# Nanobody mutations against the toxin RelG

An arginine on a helix of the bacterial toxin RelG is the landmark of this binding site, offering both a long aliphatic stem and a charged tip that donates hydrogen bonds. Beside it lie a hydrophobic patch and an exposed strand.

Target sequence: MAWRAELSPRALKQLSKLDKPTARRIIDYLRETASGEDPRSRGKGLTGNLAGLWRYRVGNYRIIASIEDDELLILAINIDHRSRIYR

Starting nanobody (VHH): EVQLVESGGGLVQPGGSLTLSCAASGSTFSTYTMAWYRQAPGKKRELVAGIDDVGNTYYMDSVKGRFTISRDNAKNSVYLQMNSLRAEDTAVYYCTAKGSVGGILIGPAYWGQGTLVTVSS

Structure prediction before any mutation:
């Protein structure tokens, strides 16, 4: 059984501002991640004020997601450009 | 802004079959992920089956091999073929629609009024 992926209104708005190739890479990444058996096989669990959330990386962008086990849902809540300062 | 109308519910004996239909309003049906949920009295609503905008299907474990979801974009309709019905399949079945882009869900969910399926001798 595959998981489902969803974009929050915020994440959708952020994605809509990206060039089409970049947006497609992010969509493909989310779809591939959801089609696997374990959404946590990629990415990294977050700590601190974002504890409980998950982070994926696609190129220079990060996706912050809530993984909803009860619903088999990966909810992308934020997509933004990762600063070189943060790595 | 999407209206959904379910039909095909009724009384059926255990082991029997039933086909639920859901007609959707609007010319953008093909861009929606369609799903069936069900809710029995006193229980939480649960996802039964879904079919996304590119044709991938999803089923809860207890219905795999017995239920089949399909869609007909020309008729703006989604169907749930239910075979080998059991008493525990008794519930109100709801058709749902949620926008999607390449299999990724977006926007709010829209719900039909529900259709009752009763599996009883």

All structures and binding effects here come from a structure prediction model, not from experiments. Numbering runs sequentially along each chain rather than by an antibody scheme, and every mutation is in the binder.

The starting design engages mainly through CDR3. Its L105 forms backbone hydrogen bonds with target strand residues A5 and L7, while I104 reaches between that strand and the helix bearing the arginine, R31. Binder G102 hydrogen-bonds to R31, I106 rests against target L7 and L12, and K98 forms a salt bridge with target E6. Each candidate is built from and compared with the incumbent, the best design so far.

## L105F

The L105F candidate is predicted to bind far worse. Besides pairing with the target strand, the leucine lies against target R4 and E6, whereas the phenylalanine variant has no reliable placement. The rigid ring may be too bulky to let the backbones meet.

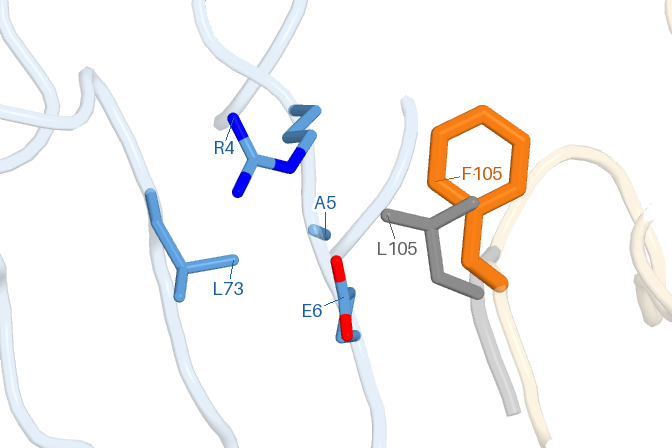
L105F beside target R4, A5, E6 and L73, with the old side chain gray, the new one orange and target residues blue. In every panel, a dashed line is a polar contact in that particular model; the discussion ignores those that don't recur across predictions.

## Y58A+I104W

Together, Y58A+I104W make predicted binding much worse. Y58 in CDR2 only grazes target A2, while I104 nestles among target A5, E6, L7, L30 and R31. No dependable complex emerges. Tryptophan plausibly overfills that space, though its effect cannot be separated from the loss of the tyrosine.

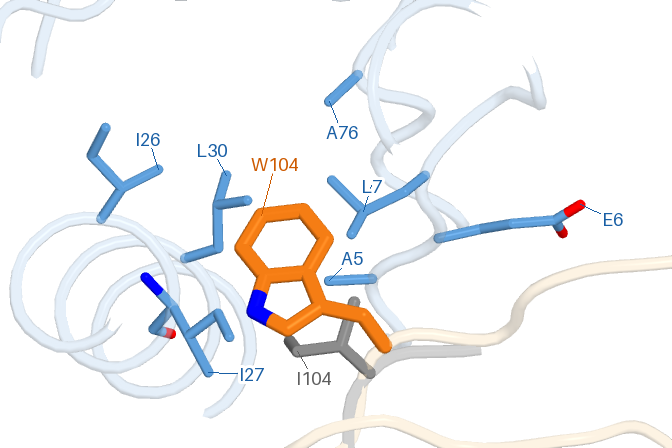
I104W laid onto the incumbent's pose, among target A5, E6, L7, I27 and L30.

## G102W

With G102W, the nanobody is predicted to bind far worse. Glycine's backbone hydrogen-bonds to target R31, and the model cannot place the variant with confidence. The loop may need glycine's flexibility, or simply lack room for a side chain.

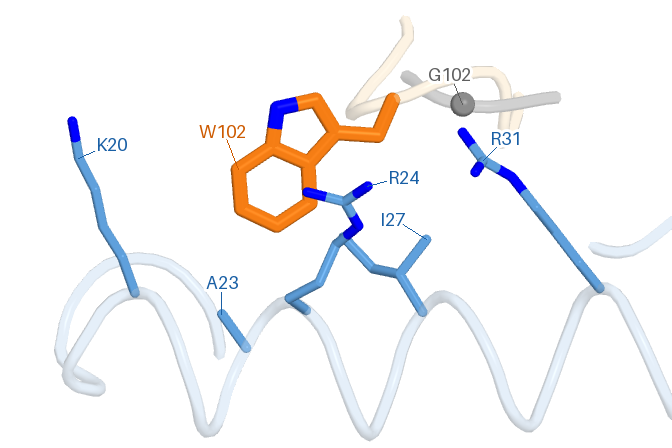
G102W near target K20, A23, R24, I27 and R31.

## I104V

I104V is predicted to bind better and becomes the incumbent. Valine keeps the contacts with target A5, E6, L7 and R31, and touches I27 in place of L30. One carbon shorter but still branched and hydrophobic, it probably seats more easily between strand and helix.

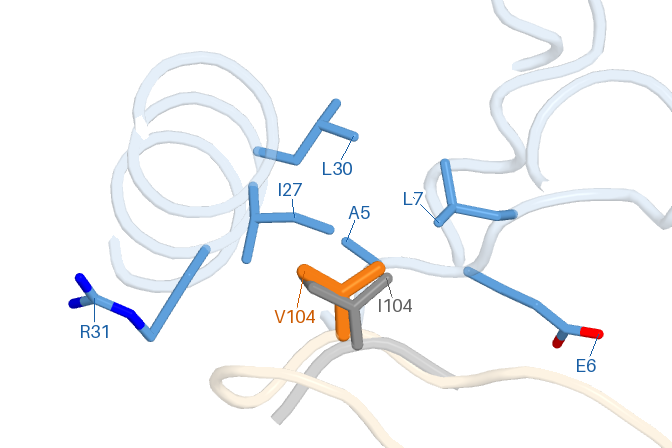
I104V among target A5, E6, L7, I27, L30 and R31.

## G102D

Predicted binding is far worse with G102D. Aspartate might seem a natural partner for target R31, but the arrangement that holds glycine's backbone against that arginine gives way to an uncertain complex. A side chain here may cost more than a complementary charge can repay.

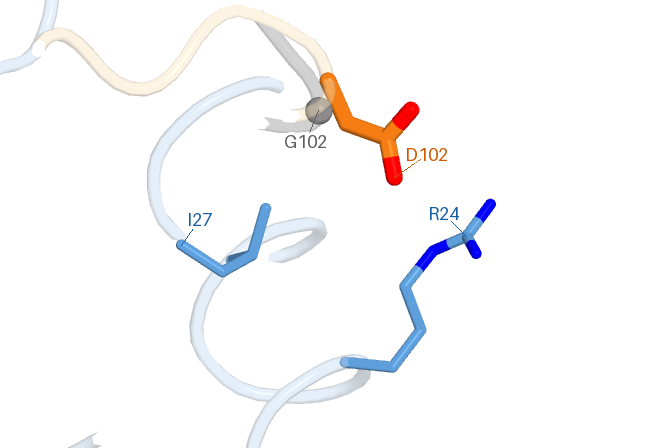
G102D superimposed on the incumbent's pose, near target R24 and I27.

## V104D

The V104D candidate is expected to bind much worse. Valine contacts target A5, E6, L7, I27 and R31, while aspartate yields no trustworthy pose. Burying a carboxylate among mostly nonpolar groups likely strips away its water with little compensation.

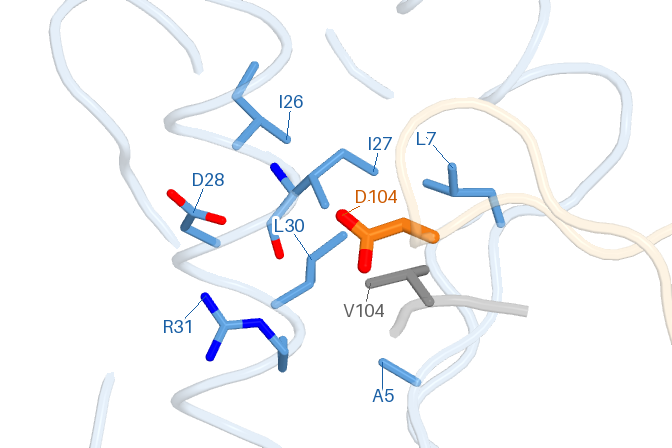
V104D laid onto the incumbent's pose, with target A5, L7, I27, L30 and R31.

## G102D+V104E

G102D+V104E is predicted to bind far worse. Acids replace both the glycine at target R31 and the valine in the hydrophobic patch, and no convincing complex remains. G102D already does comparable damage alone, so the glutamate's share is unknown.

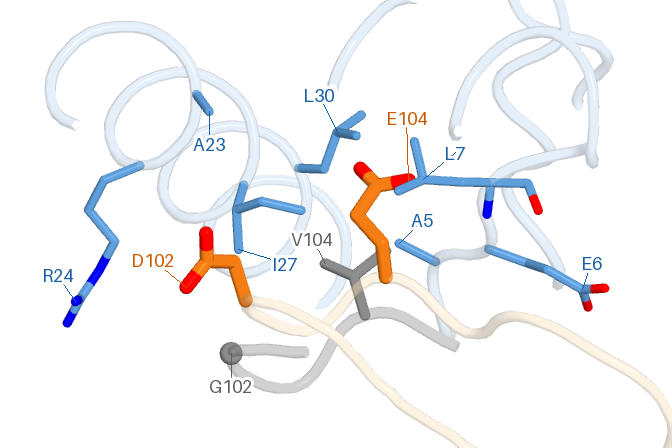
G102D+V104E overlaid on the incumbent's pose, near target A5, L7, R24, I27 and L30.

## V104M

For V104M, the prediction is much worse binding. Methionine is hydrophobic, yet the model finds no reliable counterpart to valine's fit against target A5, L7 and I27. The space seems to select for compact shape as well as nonpolar character.

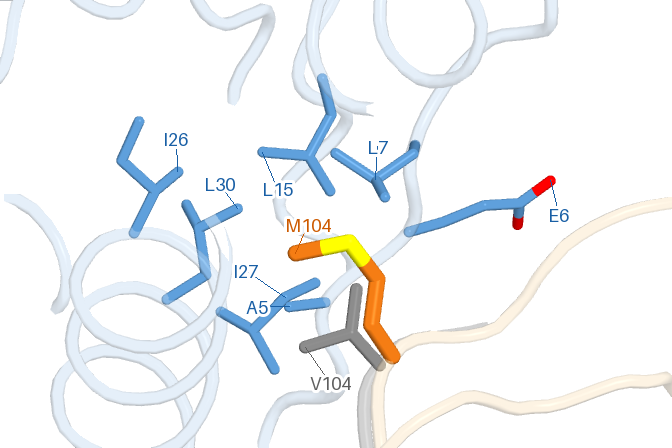
V104M placed on the incumbent's pose, among target A5, L7, L15, I27 and L30.

## V54L+V101I

The pair V54L+V101I is predicted to bind better, and both mutations carry forward. In CDR2, V54 has no consistent target contact, but leucine reaches target R31. In CDR3, isoleucine turns a glancing touch on target I27 into fuller packing. Both plausibly add nonpolar contact along the helix, and neither can be credited alone.

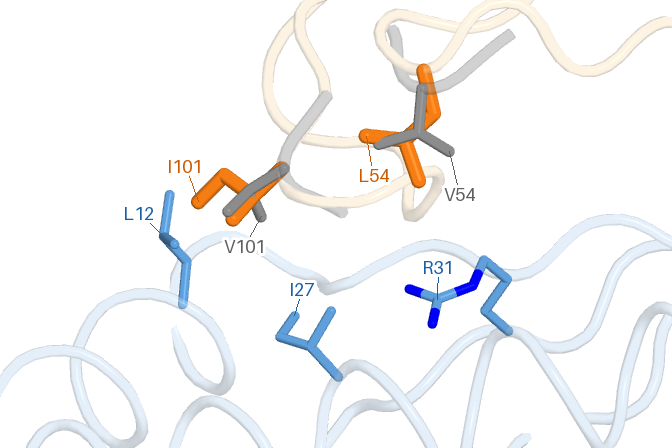
V54L+V101I with target L12, I27 and R31.

## L105S

L105S gives better predicted binding and joins the incumbent. Serine retains the backbone hydrogen bonds to target A5 and L7 and the contact with E6, but gives up leucine's contact with R4. Elsewhere, framework Y37 and L47 now meet target E71, Y37 with a hydrogen bond, while binder V104 loses touch with R31. A smaller side chain may let the framework settle closer to the target.

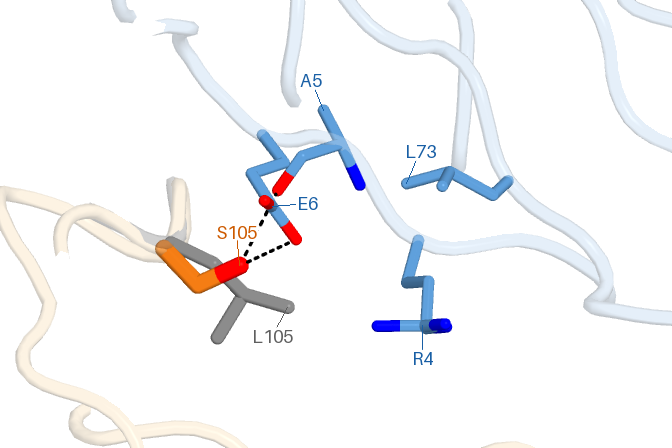
L105S beside target R4, A5, E6 and L73.

## T57L

The T57L candidate is predicted to bind far worse. This CDR2 position merely trades a faint touch on target M1 for one on A2, which does not explain so large a drop. Binder Y37 and L47 lose their packing against target E71, suggesting an indirect effect.

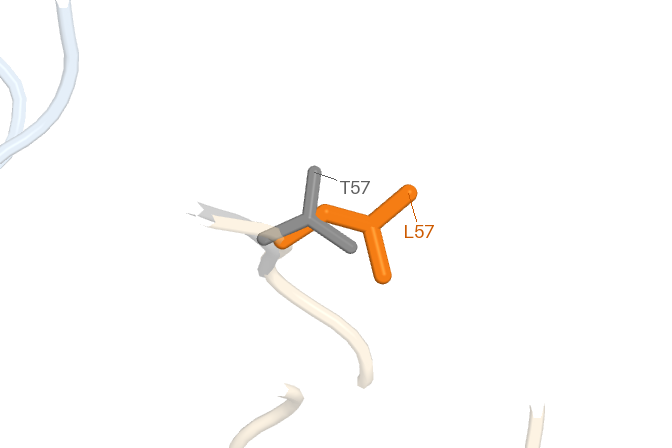
T57L, with no target residue close enough to be drawn.

## S105E

With S105E, modelled binding is much worse. Glutamate keeps the backbone pairing and gains a salt bridge to target R4, but also sits near the like charge of target E6. Binder Y37 and L47 lose their contacts with target E71, including the hydrogen bond. Repulsion and added bulk apparently outweigh the new bridge.

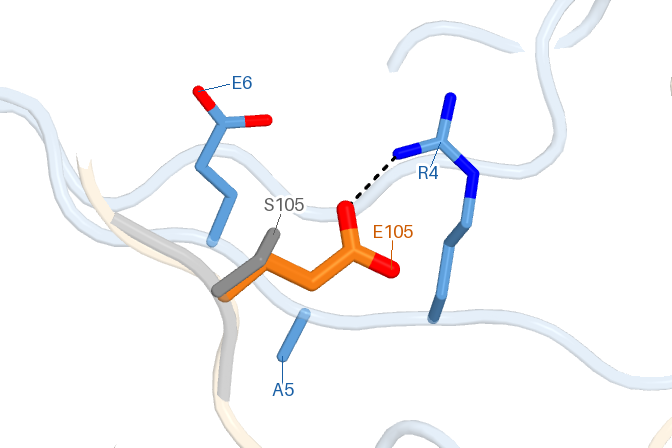
S105E alongside target R4, A5 and E6.

## V104I+I106L

V104I+I106L is predicted to bind worse. Isoleucine at 104 contacts target L30 and R31 instead of I27. At 106, solid contact with target L7 and L12 fades to a light brush of those residues and E6. Binder K98 no longer sits near the like charge of target R4, but that relief seems insufficient. Either mutation could account for the decline.

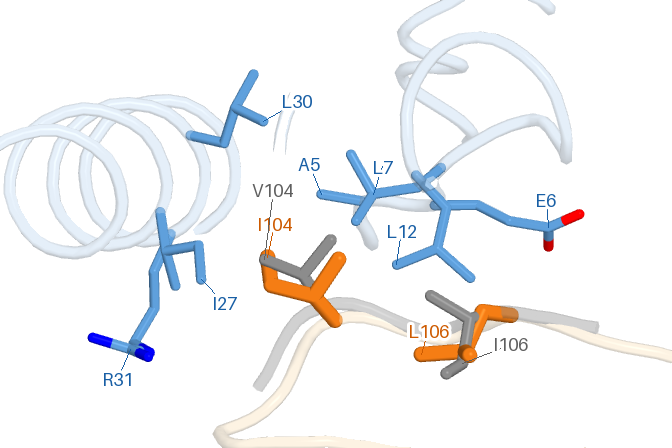
V104I+I106L among target A5, E6, L7, L12, I27, L30 and R31.

## I101R

I101R makes predicted binding far worse. In the incumbent, I101 only skims target L12 and I27, and arginine actually lies more fully against I27. Contact alone thus does not explain the result; placing a charge beside nonpolar residues may be the cost.

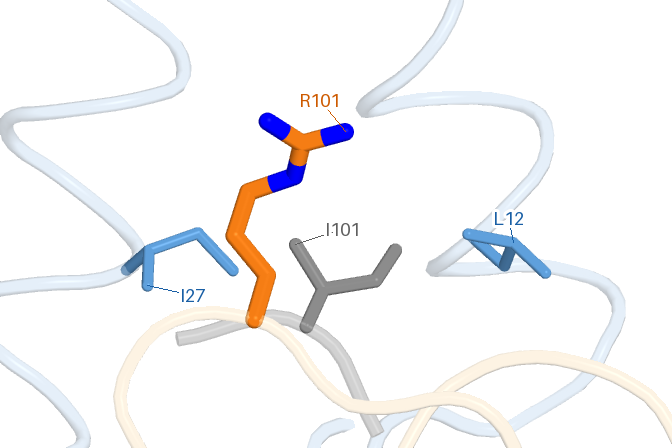
I101R next to target L12 and I27.

## S105N

The nanobody carrying S105N is expected to bind much worse. Asparagine preserves serine's backbone bonds to target A5 and L7 and its contact with E6, yet binder Y37 and L47 no longer rest against target E71. Even modest, uncharged bulk here may hold the framework away.

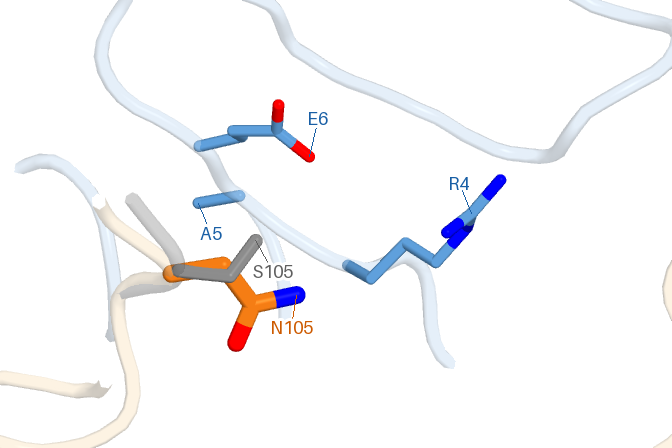
S105N beside target R4, A5 and E6.

## G102N

G102N is predicted to bind far worse. Asparagine can often adopt backbone angles typical of glycine, but here the pose is too uncertain to show whether the bond to target R31 survives. With aromatic, acidic and neutral polar replacements all faring poorly, the position appears to need glycine itself.

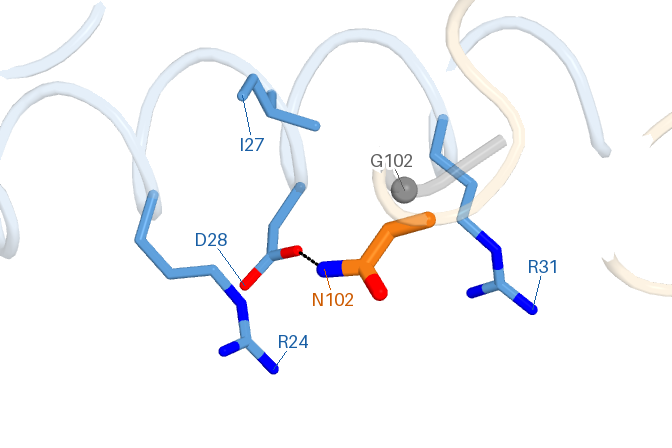
G102N near target R24, I27, D28 and R31.

## K98D+S105A

Much worse binding is predicted for K98D+S105A. The incumbent's K98 and S105 both contact target E6, and the variant has no credible placement. Turning the lysine's salt bridge into a repulsion is a likely cause, although loss of the serine hydroxyl may contribute.

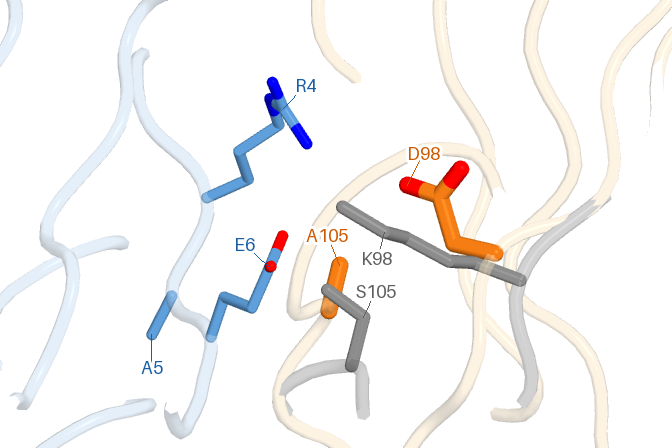
K98D+S105A laid onto the incumbent's pose, with target R4, A5 and E6.

## I106E

The I106E candidate is predicted to bind far worse. Isoleucine covers target L7 and L12, whereas glutamate keeps only L12 and the pose shifts. Binder I101 gains packing against target I27, but Y37 and L47 lose their hold on target E71. A carboxylate seems poorly suited to this pair of leucines.

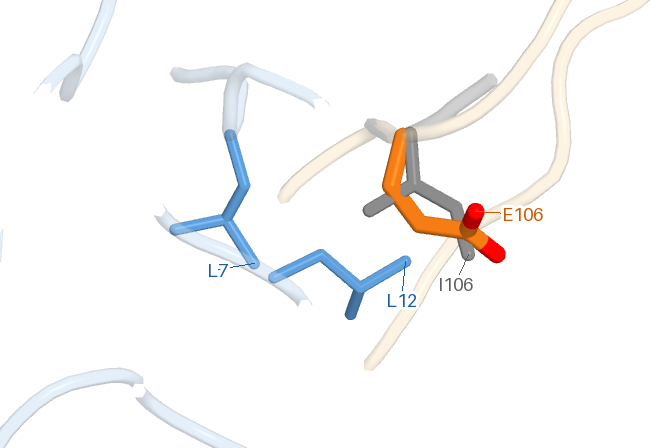
I106E with target L7 and L12.

## V104I

On its own, V104I is predicted to bind worse. Isoleucine again exchanges target I27 for L30 and R31 while keeping the strand contacts. The preference for valine therefore persists in this background, and the decline with V104I+I106L need not come from the leucine.

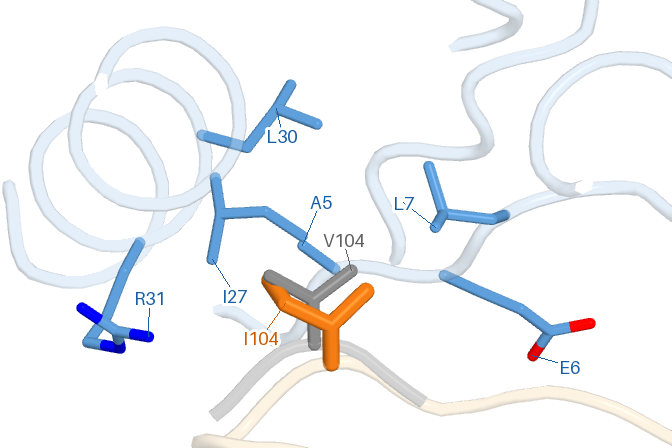
V104I among target A5, E6, L7, I27, L30 and R31.

## V54L+V101I+I104V+L105S

The best design of the series carries V54L+V101I+I104V+L105S. It is predicted to bind far better than the starting nanobody, and its interface is modelled with confidence.

Final sequence: EVQLVESGGGLVQPGGSLTLSCAASGSTFSTYTMAWYRQAPGKKRELVAGIDDLGNTYYMDSVKGRFTISRDNAKNSVYLQMNSLRAEDTAVYYCTAKGSIGGVSIGPAYWGQGTLVTVSS

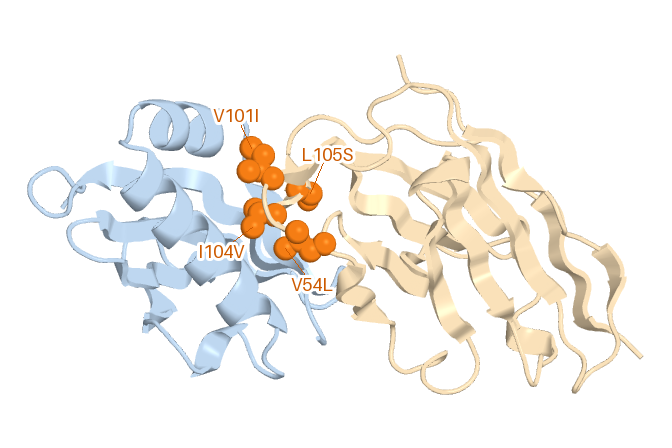
The whole final complex, with the target pale blue, the binder pale orange and side chains that differ from the start as orange spheres.

## What RelG wants from a binder

The predictions favor a CDR3 that pairs its backbone with target A5 and L7 through a small residue at 105, serine being the best tried. On either side, they favor compact valine at 104 between strand and helix, and hydrophobic isoleucine at 106 against target L7 and L12. Glycine belongs at 102, with its backbone bonded to target R31, and lysine at 98 complements target E6.

Around this core, binder L54 and I101 are favored as a pair along the helix. Binder Y37 and L47 engage target E71, L47 and M60 meet target L72, and Y58 lies against target A2 and R4.

The predictions argue against replacing G102, lengthening the side chains at 104 or 105, putting leucine at 57, or introducing charge at 101, 104 or 106. A new local contact, even a salt bridge, is unlikely to help if it unseats the rest of the nanobody.